# Minibinder substitutions against a DUF1844 protein

The target was the DUF1844 domain-containing protein from Kryptobacter tengchongensis.

Target sequence: MKSMSLFEQLVFILYTQGWEQLGKIPNPITGKIEKKLEEAKFTIDLLDMLKEKTKGNLTEDEIRFLEYSISQLKINYFFEVENERKQKSETTPQNQS

Starting binder: SEEEEKKLSEERKENARRDVKVLEHVIRFLERLQREEDEAEREEGRGEPSPANLLIRANLARFRAAYEYWKKIIQ

Folding the sequences together gives this model.
């Protein structure tokens, strides 16, 4: 049984950064929860870049962990984007003067 | 209006419930990673946790704290 590779540890760091940027866990420095959806997208793009640059050079476990991480962050990113769009379209700020 | 406030409150509770389920899933995943790392460390040696194990533990604490926070909000 092998421990986490350095590659998996790098992916894990980006994965948890993505969850923080999605507003699901606190920022480790400030202790506050904030949604930073543009930064979350950038983190997902970094993981996609890692997938492309490492194609053919990963173990089965590394591929599985990387793809899982990307999938989970993307699903929740798109959900958060849709939630923001819905809230903007349903909220009318100056209906009542 | 009172109906609009109720709709917003229900939407926030539904979002919080979904966040709790996401956190539960991630926590179970991290707990499995921690177990696997613990087993690997026992097979190779003893003593203090590896940097990988410390990384997992630190983040598991963050996810657990967030989980407990949102559960209190829903109740």
């Amino acid at each position: 049984m092998k421990s986490m590779s350095l590659f998996e540890q790098l992916v894990f760091i980006l994965y948890t950064q993505g969850w923080e940027q999605l507003g699901k866990i606190p920022n480790p420095i400030t202790g506050k929860i904030e949604k930073k959806l543009e930064e979350a997208k950038f983190t997902i793009d970094l993981l996609d870049m890692l997938k492309e640059k490492t194609k053919g050079n990963l173990t089965e476990d590394e591929i599985r962990f990387l793809e899982y991480s990307i999938s989970q962050l993307k699903i929740n990113y798109f959900f958060e984007v849709e939630n923001e769009r819905k809230q903007k379209s349903e909220t009318t700020p100056q209906n009542q003067s | 209006s009172e109906e609009e406030e109720k709709k917003l409150s229900e939407e926030r509770k539904e979002n919080a419930r979904r966040d709790v389920k996401v956190l539960e899933h991630v926590i179970r995943f991290l707990e499995r990673l921690q177990r696997e790392e613990d087993e690997a460390e026992r097979e190779e040696g003893r003593g203090e946790p590896s940097p990988a194990n410390l990384l997992i533990r630190a983040n598991l604490a963050r996810f657990r704290a967030a989980y407990e926070y949102w559960k209190k909000i829903i109740q």

All structures and binding outcomes here were predicted computationally, and none was measured.

## Helix 1 opposite target F79 and W19

Round 1 paired R18F in binder helix 1 with W70Y in helix 2, and predicted binding went down. R18 had rested against target F79, while W70 only grazed target I33. The variant could not be placed reliably on the target, so there were no new contacts to explain the loss. The starting design remained the incumbent, the best so far.

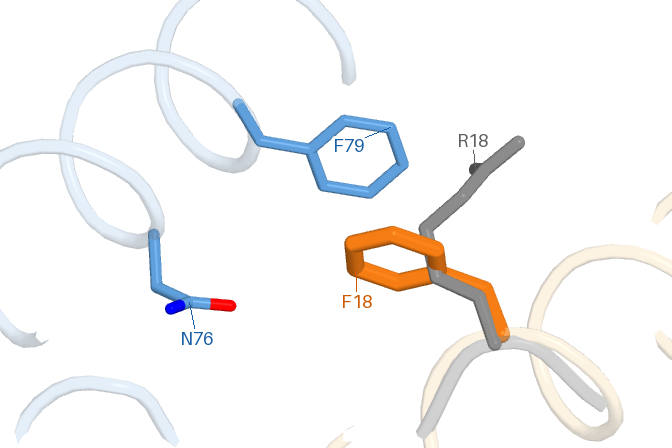
R18F near target N76 and F79, with the old side chain gray, the new one orange and target residues blue. The close-ups each come from a single predicted structure, whose polar contacts are dashed; some don't hold up in repeat predictions, and the text doesn't count them.

Round 2 combined E11R, R18F and D19N, and judged against the incumbent, the modelled hold was far firmer. E11 had sat near target E90, a like charge, whereas R11 formed a salt bridge with it and touched target Q87. N19 traded the aspartate's salt bridge to target K24 for a hydrogen bond, removing a negative charge near target E80. F18 still lay against target F79. Relief of repulsion probably helped, though no substitution was isolated. All three were carried forward.

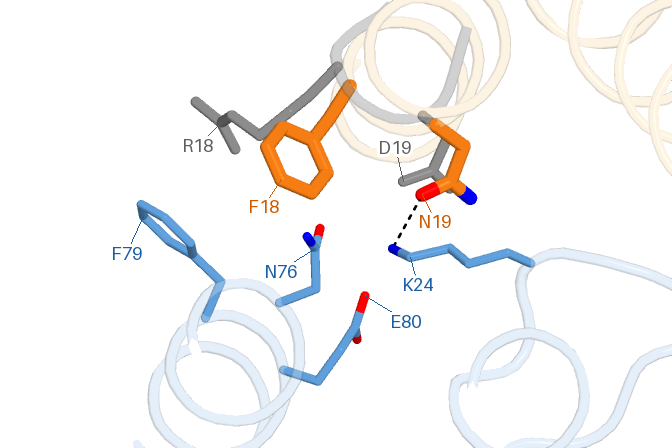
R18F and D19N beside target K24, N76, F79 and E80.

With V22H and A52Y in round 3, the predicted hold loosened sharply. V22 had touched target W19 and N76, but H22 kept only W19. In helix 2, Y52 added target M4 to alanine's contact with target Q9, while binder E37 lost its packing against target S3 and its hydrogen bond to the M4 backbone. Either larger ring may have shifted the fit, and neither was kept.

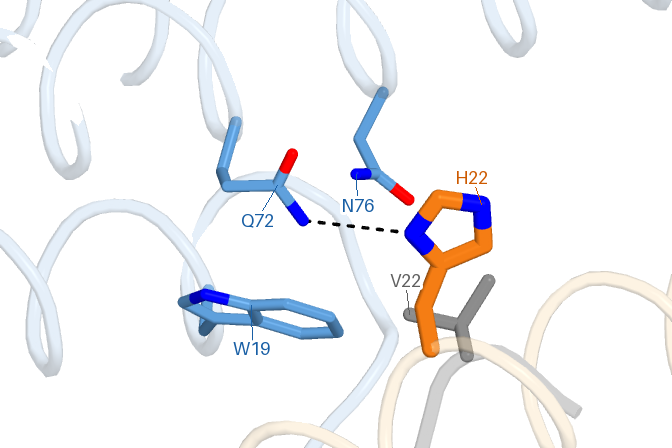
V22H among target W19, Q72 and N76.

## The target's aromatic patch and adjoining loop

Round 4 tried F18I, F29Y and R62L, which left expected affinity greatly diminished versus the incumbent. I18 no longer reached target F79, and Y29 kept target F65 and Y68 but lost Y15. In helix 2, R62 had made a salt bridge to target E20 and a hydrogen bond to the backbone of target P26. Leucine's side chain can do neither, and simply lay against target I25 and P26. Any of these losses could have mattered.

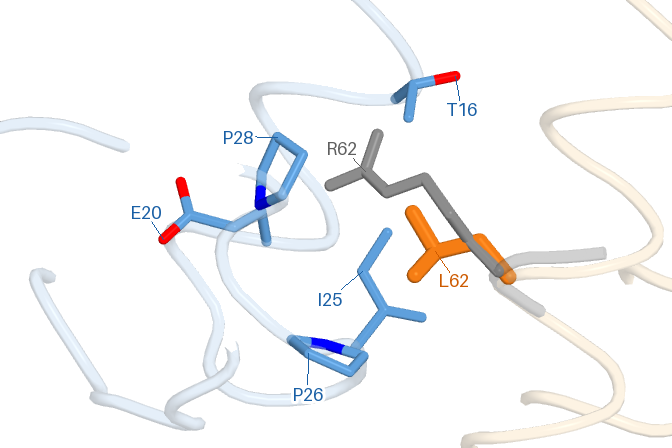
R62L with target T16, E20, I25, P26 and P28.

Round 5 brought V26I and F29G in helix 1. Computed affinity worsened greatly. V26 had touched target W19, and F29 had nestled among target Y15, F65 and Y68. No dependable bound structure emerged. Glycine removes the ring and tends to destabilize helices, a plausible cause, but crowding by isoleucine could not be excluded.

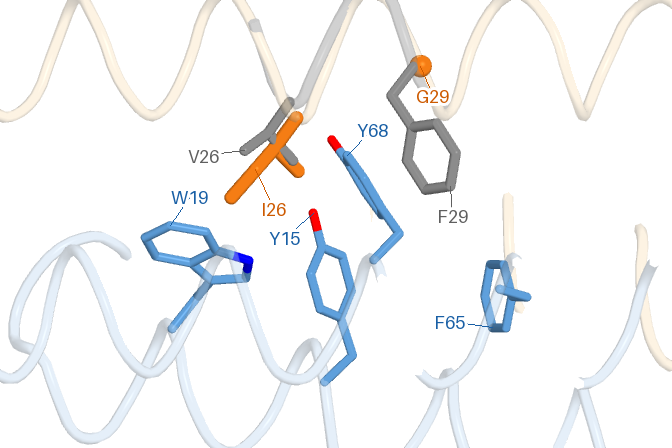
V26I and F29G overlaid on the incumbent's pose, near target Y15, W19, F65 and Y68.

For A52I and F63L in round 6, the call was a steep fall in predicted binding. A52 had met target Q9, and F63 had spanned target T16, W19 and I25. Leucine may have filled that space less well than a broad ring, or branched isoleucine may have suited helix 2 poorly. The variant's placement was too uncertain to tell.

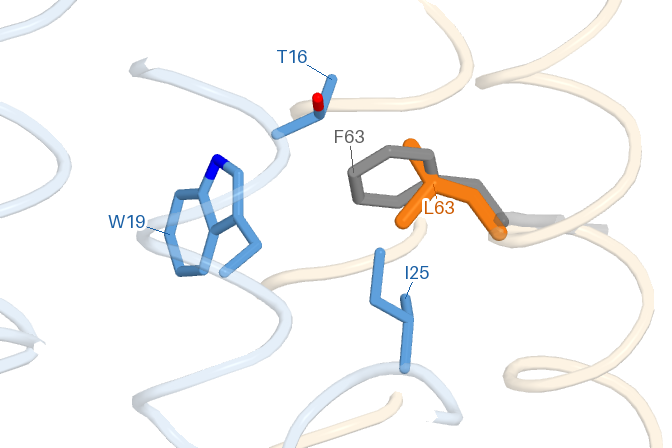
F63L superimposed on the incumbent's pose, with target T16, W19 and I25.

## Around the target's N terminus

Round 7 introduced H25Y, E36I and E37Y, and beside the incumbent's, the modelled hold was much looser. H25 had hydrogen bonded to target Y68, E36 had touched target M1, and E37 had hydrogen bonded to target S3 and the backbone of M4. A carboxylate suits such hydroxyl and backbone donors, so replacing E37 may have hurt, but there was no trustworthy complex to check.

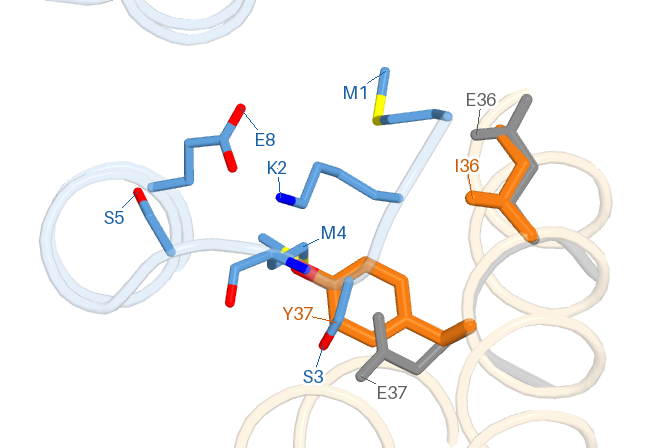
E37Y and E36I overlaid on the incumbent's pose, near target M1, S3 and M4.

With S50T and A52L in round 8, the predicted hold loosened. Binder loop position 50 made no lasting contact with either side chain. L52 reached target M4 as well as Q9, but binder I56 lost M4 and binder A40 lost target S3. As in round 3, a larger residue at 52 may have gained contact at its neighbours' expense.

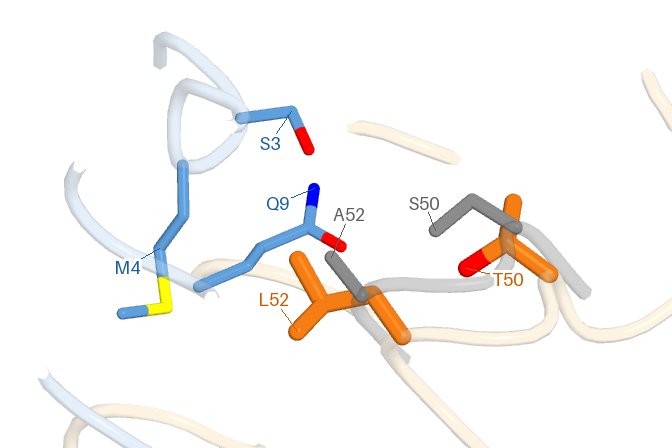
A52L and S50T beside target S3, M4 and Q9.

After E37Y, L55V and N59E in round 9, expected affinity stood below the incumbent's. Y37 lay against target M1, S3 and M4 without glutamate's hydrogen bonds. The shorter V55 kept target F12 but gave up Q9 and I13. E59 retained asparagine's contacts with target F12 and T16, putting a charge beside a nonpolar ring. Each was a plausible cost, and the round 2 design stayed on.

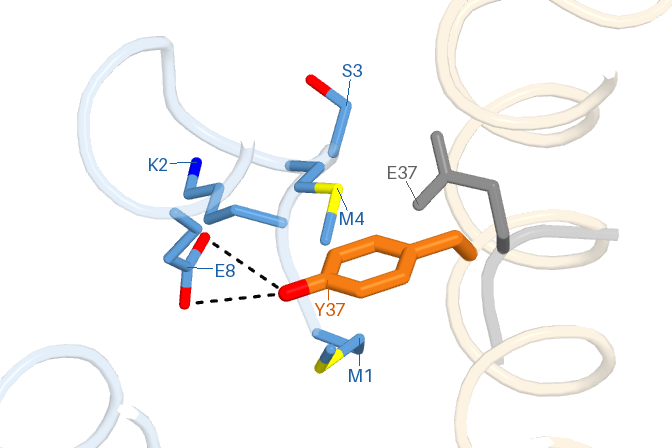
E37Y with target M1, K2, S3, M4 and E8.

## The target's long C-terminal helix and I25 loop

Round 10 tested R11Y, N15E and A66F. Computed affinity was far worse. Tyrosine could not preserve R11's salt bridge to target E90, and glutamate put a negative charge where N15 had brushed target E80. Phenylalanine added bulk where A66 had met target I25. These remained inferences, since the binding arrangement was unresolved.

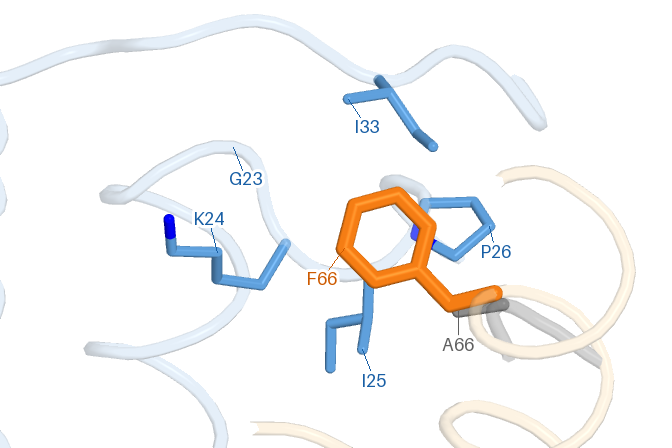
A66F superimposed on the incumbent's pose, near target K24, I25, P26 and I33.

For V22Q and N59A in round 11, predicted binding went up. Q22 kept valine's contacts with target W19 and N76 and added a hydrogen bond to N76. Its flexible chain and amide tip apparently suited this mixed aromatic and polar site. A59 kept target F12 but lost T16, and binder N15 gained a hydrogen bond to target N83. Both substitutions entered the incumbent, their separate contributions unknown.

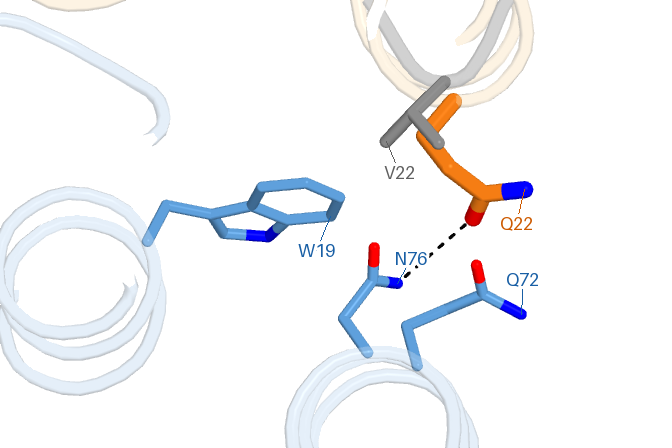
V22Q among target W19, Q72 and N76.

Round 12 paired R62V with F63V, and against the new incumbent, the modelled hold was far looser. R62 had engaged target E20, I25, P26 and P28, while F63 had covered target W19 and I25. The variant found no convincing position. Valine lacks both arginine's charge and phenylalanine's reach, which probably weakened helix 2's grip on the loop.

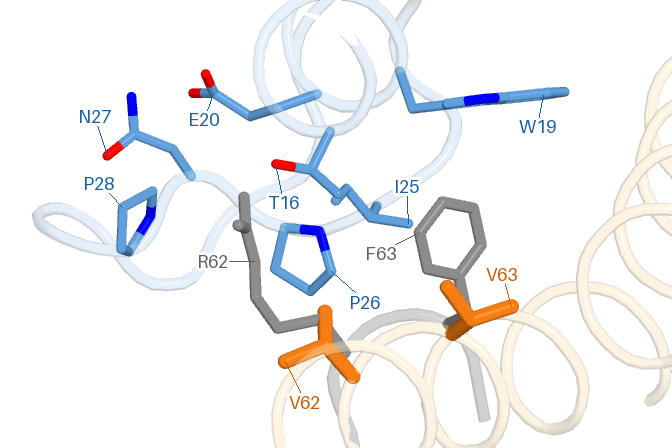
R62V and F63V overlaid on the incumbent's pose, with target W19, E20, I25, P26 and P28.

With F18Y and L30I in round 13, the predicted hold was essentially unchanged. Y18 kept a ring against target F79 and hydrogen bonded to target N76, which phenylalanine had simply touched. I30 met target F12 as leucine had. These conservative changes seemed tolerated but were not adopted.

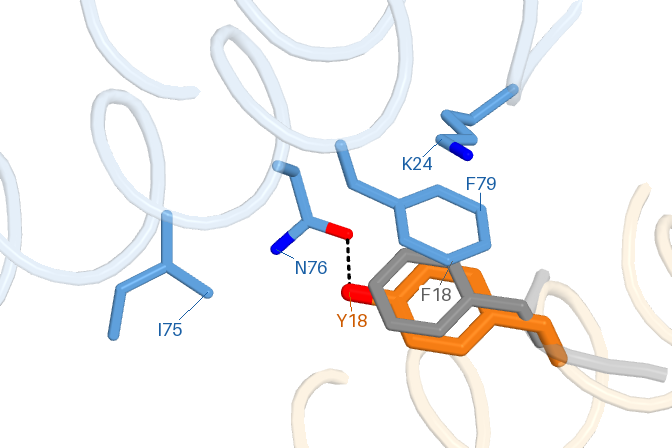
F18Y beside target K24, I75, N76 and F79.

## The edges of the interface

Round 14 combined L33I, E43A and A66E, leaving expected affinity far below the incumbent's. L33 had only skimmed target F65, E43 had no stable partner, and A66 had touched target I25. No reliable complex was obtained. As in round 10, a larger residue at 66 may have crowded the target loop, though neither round tested that alone.

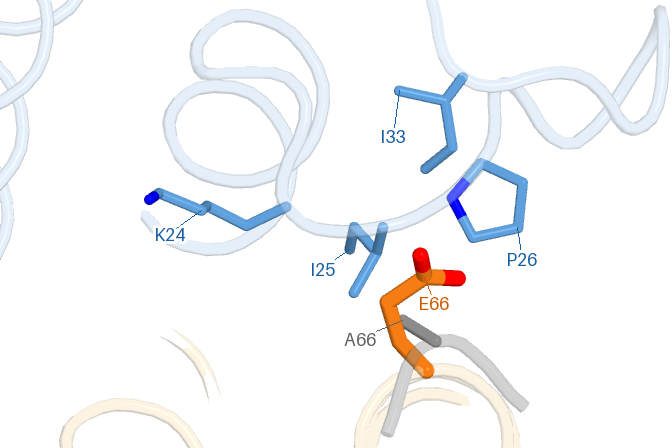
A66E near target K24, I25, P26 and I33.

Round 15 brought E39L and E43N, late in helix 1. Computed affinity was about the same. Neither position consistently touched the target before or after, which probably explained the indifference. The incumbent stayed.

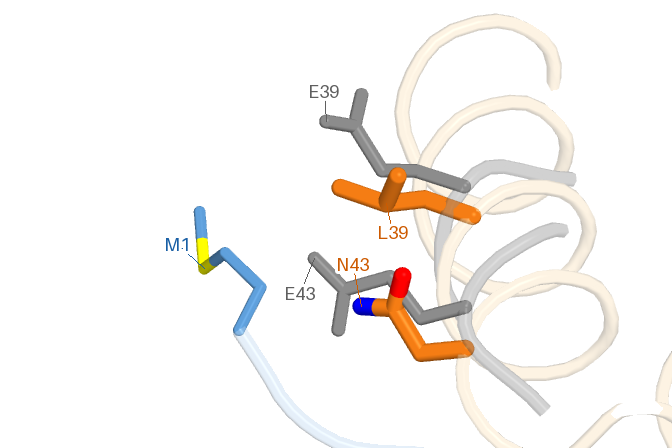
E39L and E43N shown with target M1.

For H25E and A66G in round 16, the call was a rise in predicted binding. H25 had leaned on and hydrogen bonded to target Y68, whereas E25 merely brushed target Q72. G66 traded alanine's contact with target I25 for glancing ones along the loop. Binder A65 gained contact with target P26 and binder N15 settled against target N83, while binder W70 lost its packing against target K24. Removing the methyl may have let the loop sit closer, but the contacts did not clearly explain the gain. Both substitutions were kept.

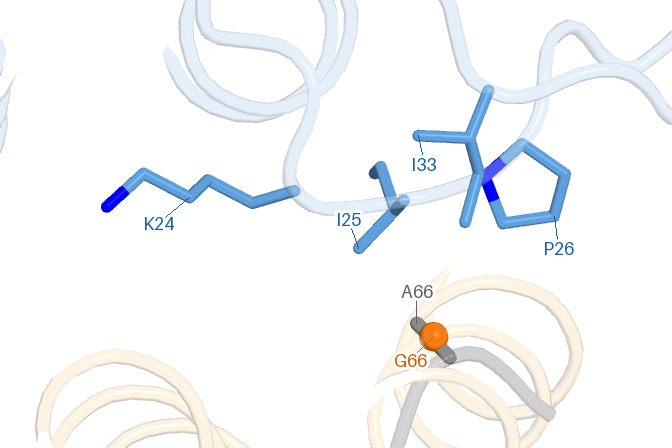
A66G beside target K24, I25, P26 and I33.

Round 17 introduced S1V, E4T and F18Q, and judged against the incumbent, the modelled hold was looser. Binder position 1 stayed clear of the target, and position 4 only grazed the area around target E90. Q18 lost phenylalanine's contacts with target N76 and F79, and binder N15, Q22 and L23 lost packing against target N83, N76 and W19, respectively. The missing ring was the likeliest cause, though not an isolated one.

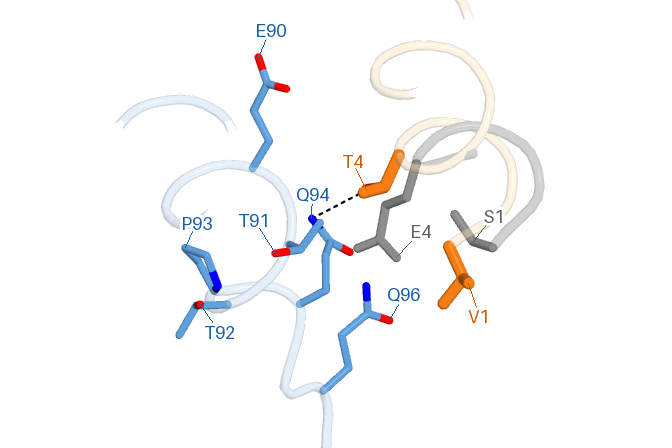
E4T and S1V with target E90, T91 and P93.

## What this target wants from a binder

The best design came from round 16 and was predicted to bind far better than the start. It carried E11R, R18F, D19N, V22Q, H25E, N59A and A66G.

Final binder: SEEEEKKLSERRKENARFNVKQLEEVIRFLERLQREEDEAEREEGRGEPSPANLLIRAALARFRAGYEYWKKIIQ

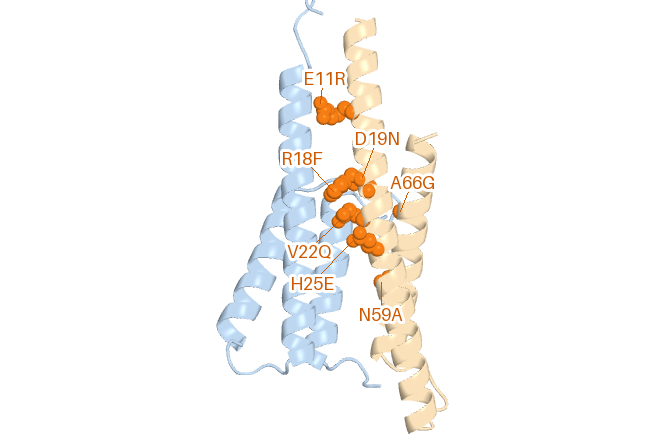
The final complex, with the target pale blue, the binder pale orange and side chains that differ from the start as orange spheres.

On binder helix 1, the predictions favored arginine at 11 facing target E90, a neutral amide at 19 near target K24 and E80, and phenylalanine or tyrosine at 18 against target F79. They also favored glutamine at 22 between target W19 and N76, nonpolar V26, F29 and L30 over the aromatic patch, and glutamate at 37 for hydrogen bonds to target S3 and M4.

On helix 2, they favored leucine at 55 against target F12 and I13, arginine at 62 for target E20 and the P26 backbone, and phenylalanine at 63 against target W19 and I25, with small residues at 52, 59 and 66.

The predictions argued against acidic side chains facing target E80 or E90, bulk at binder 52 or 66, and removing the rings at binder 18, 29 and 63 or the polar anchors at 37 and 62. Every round changed several residues together, so these preferences were inferred from combinations.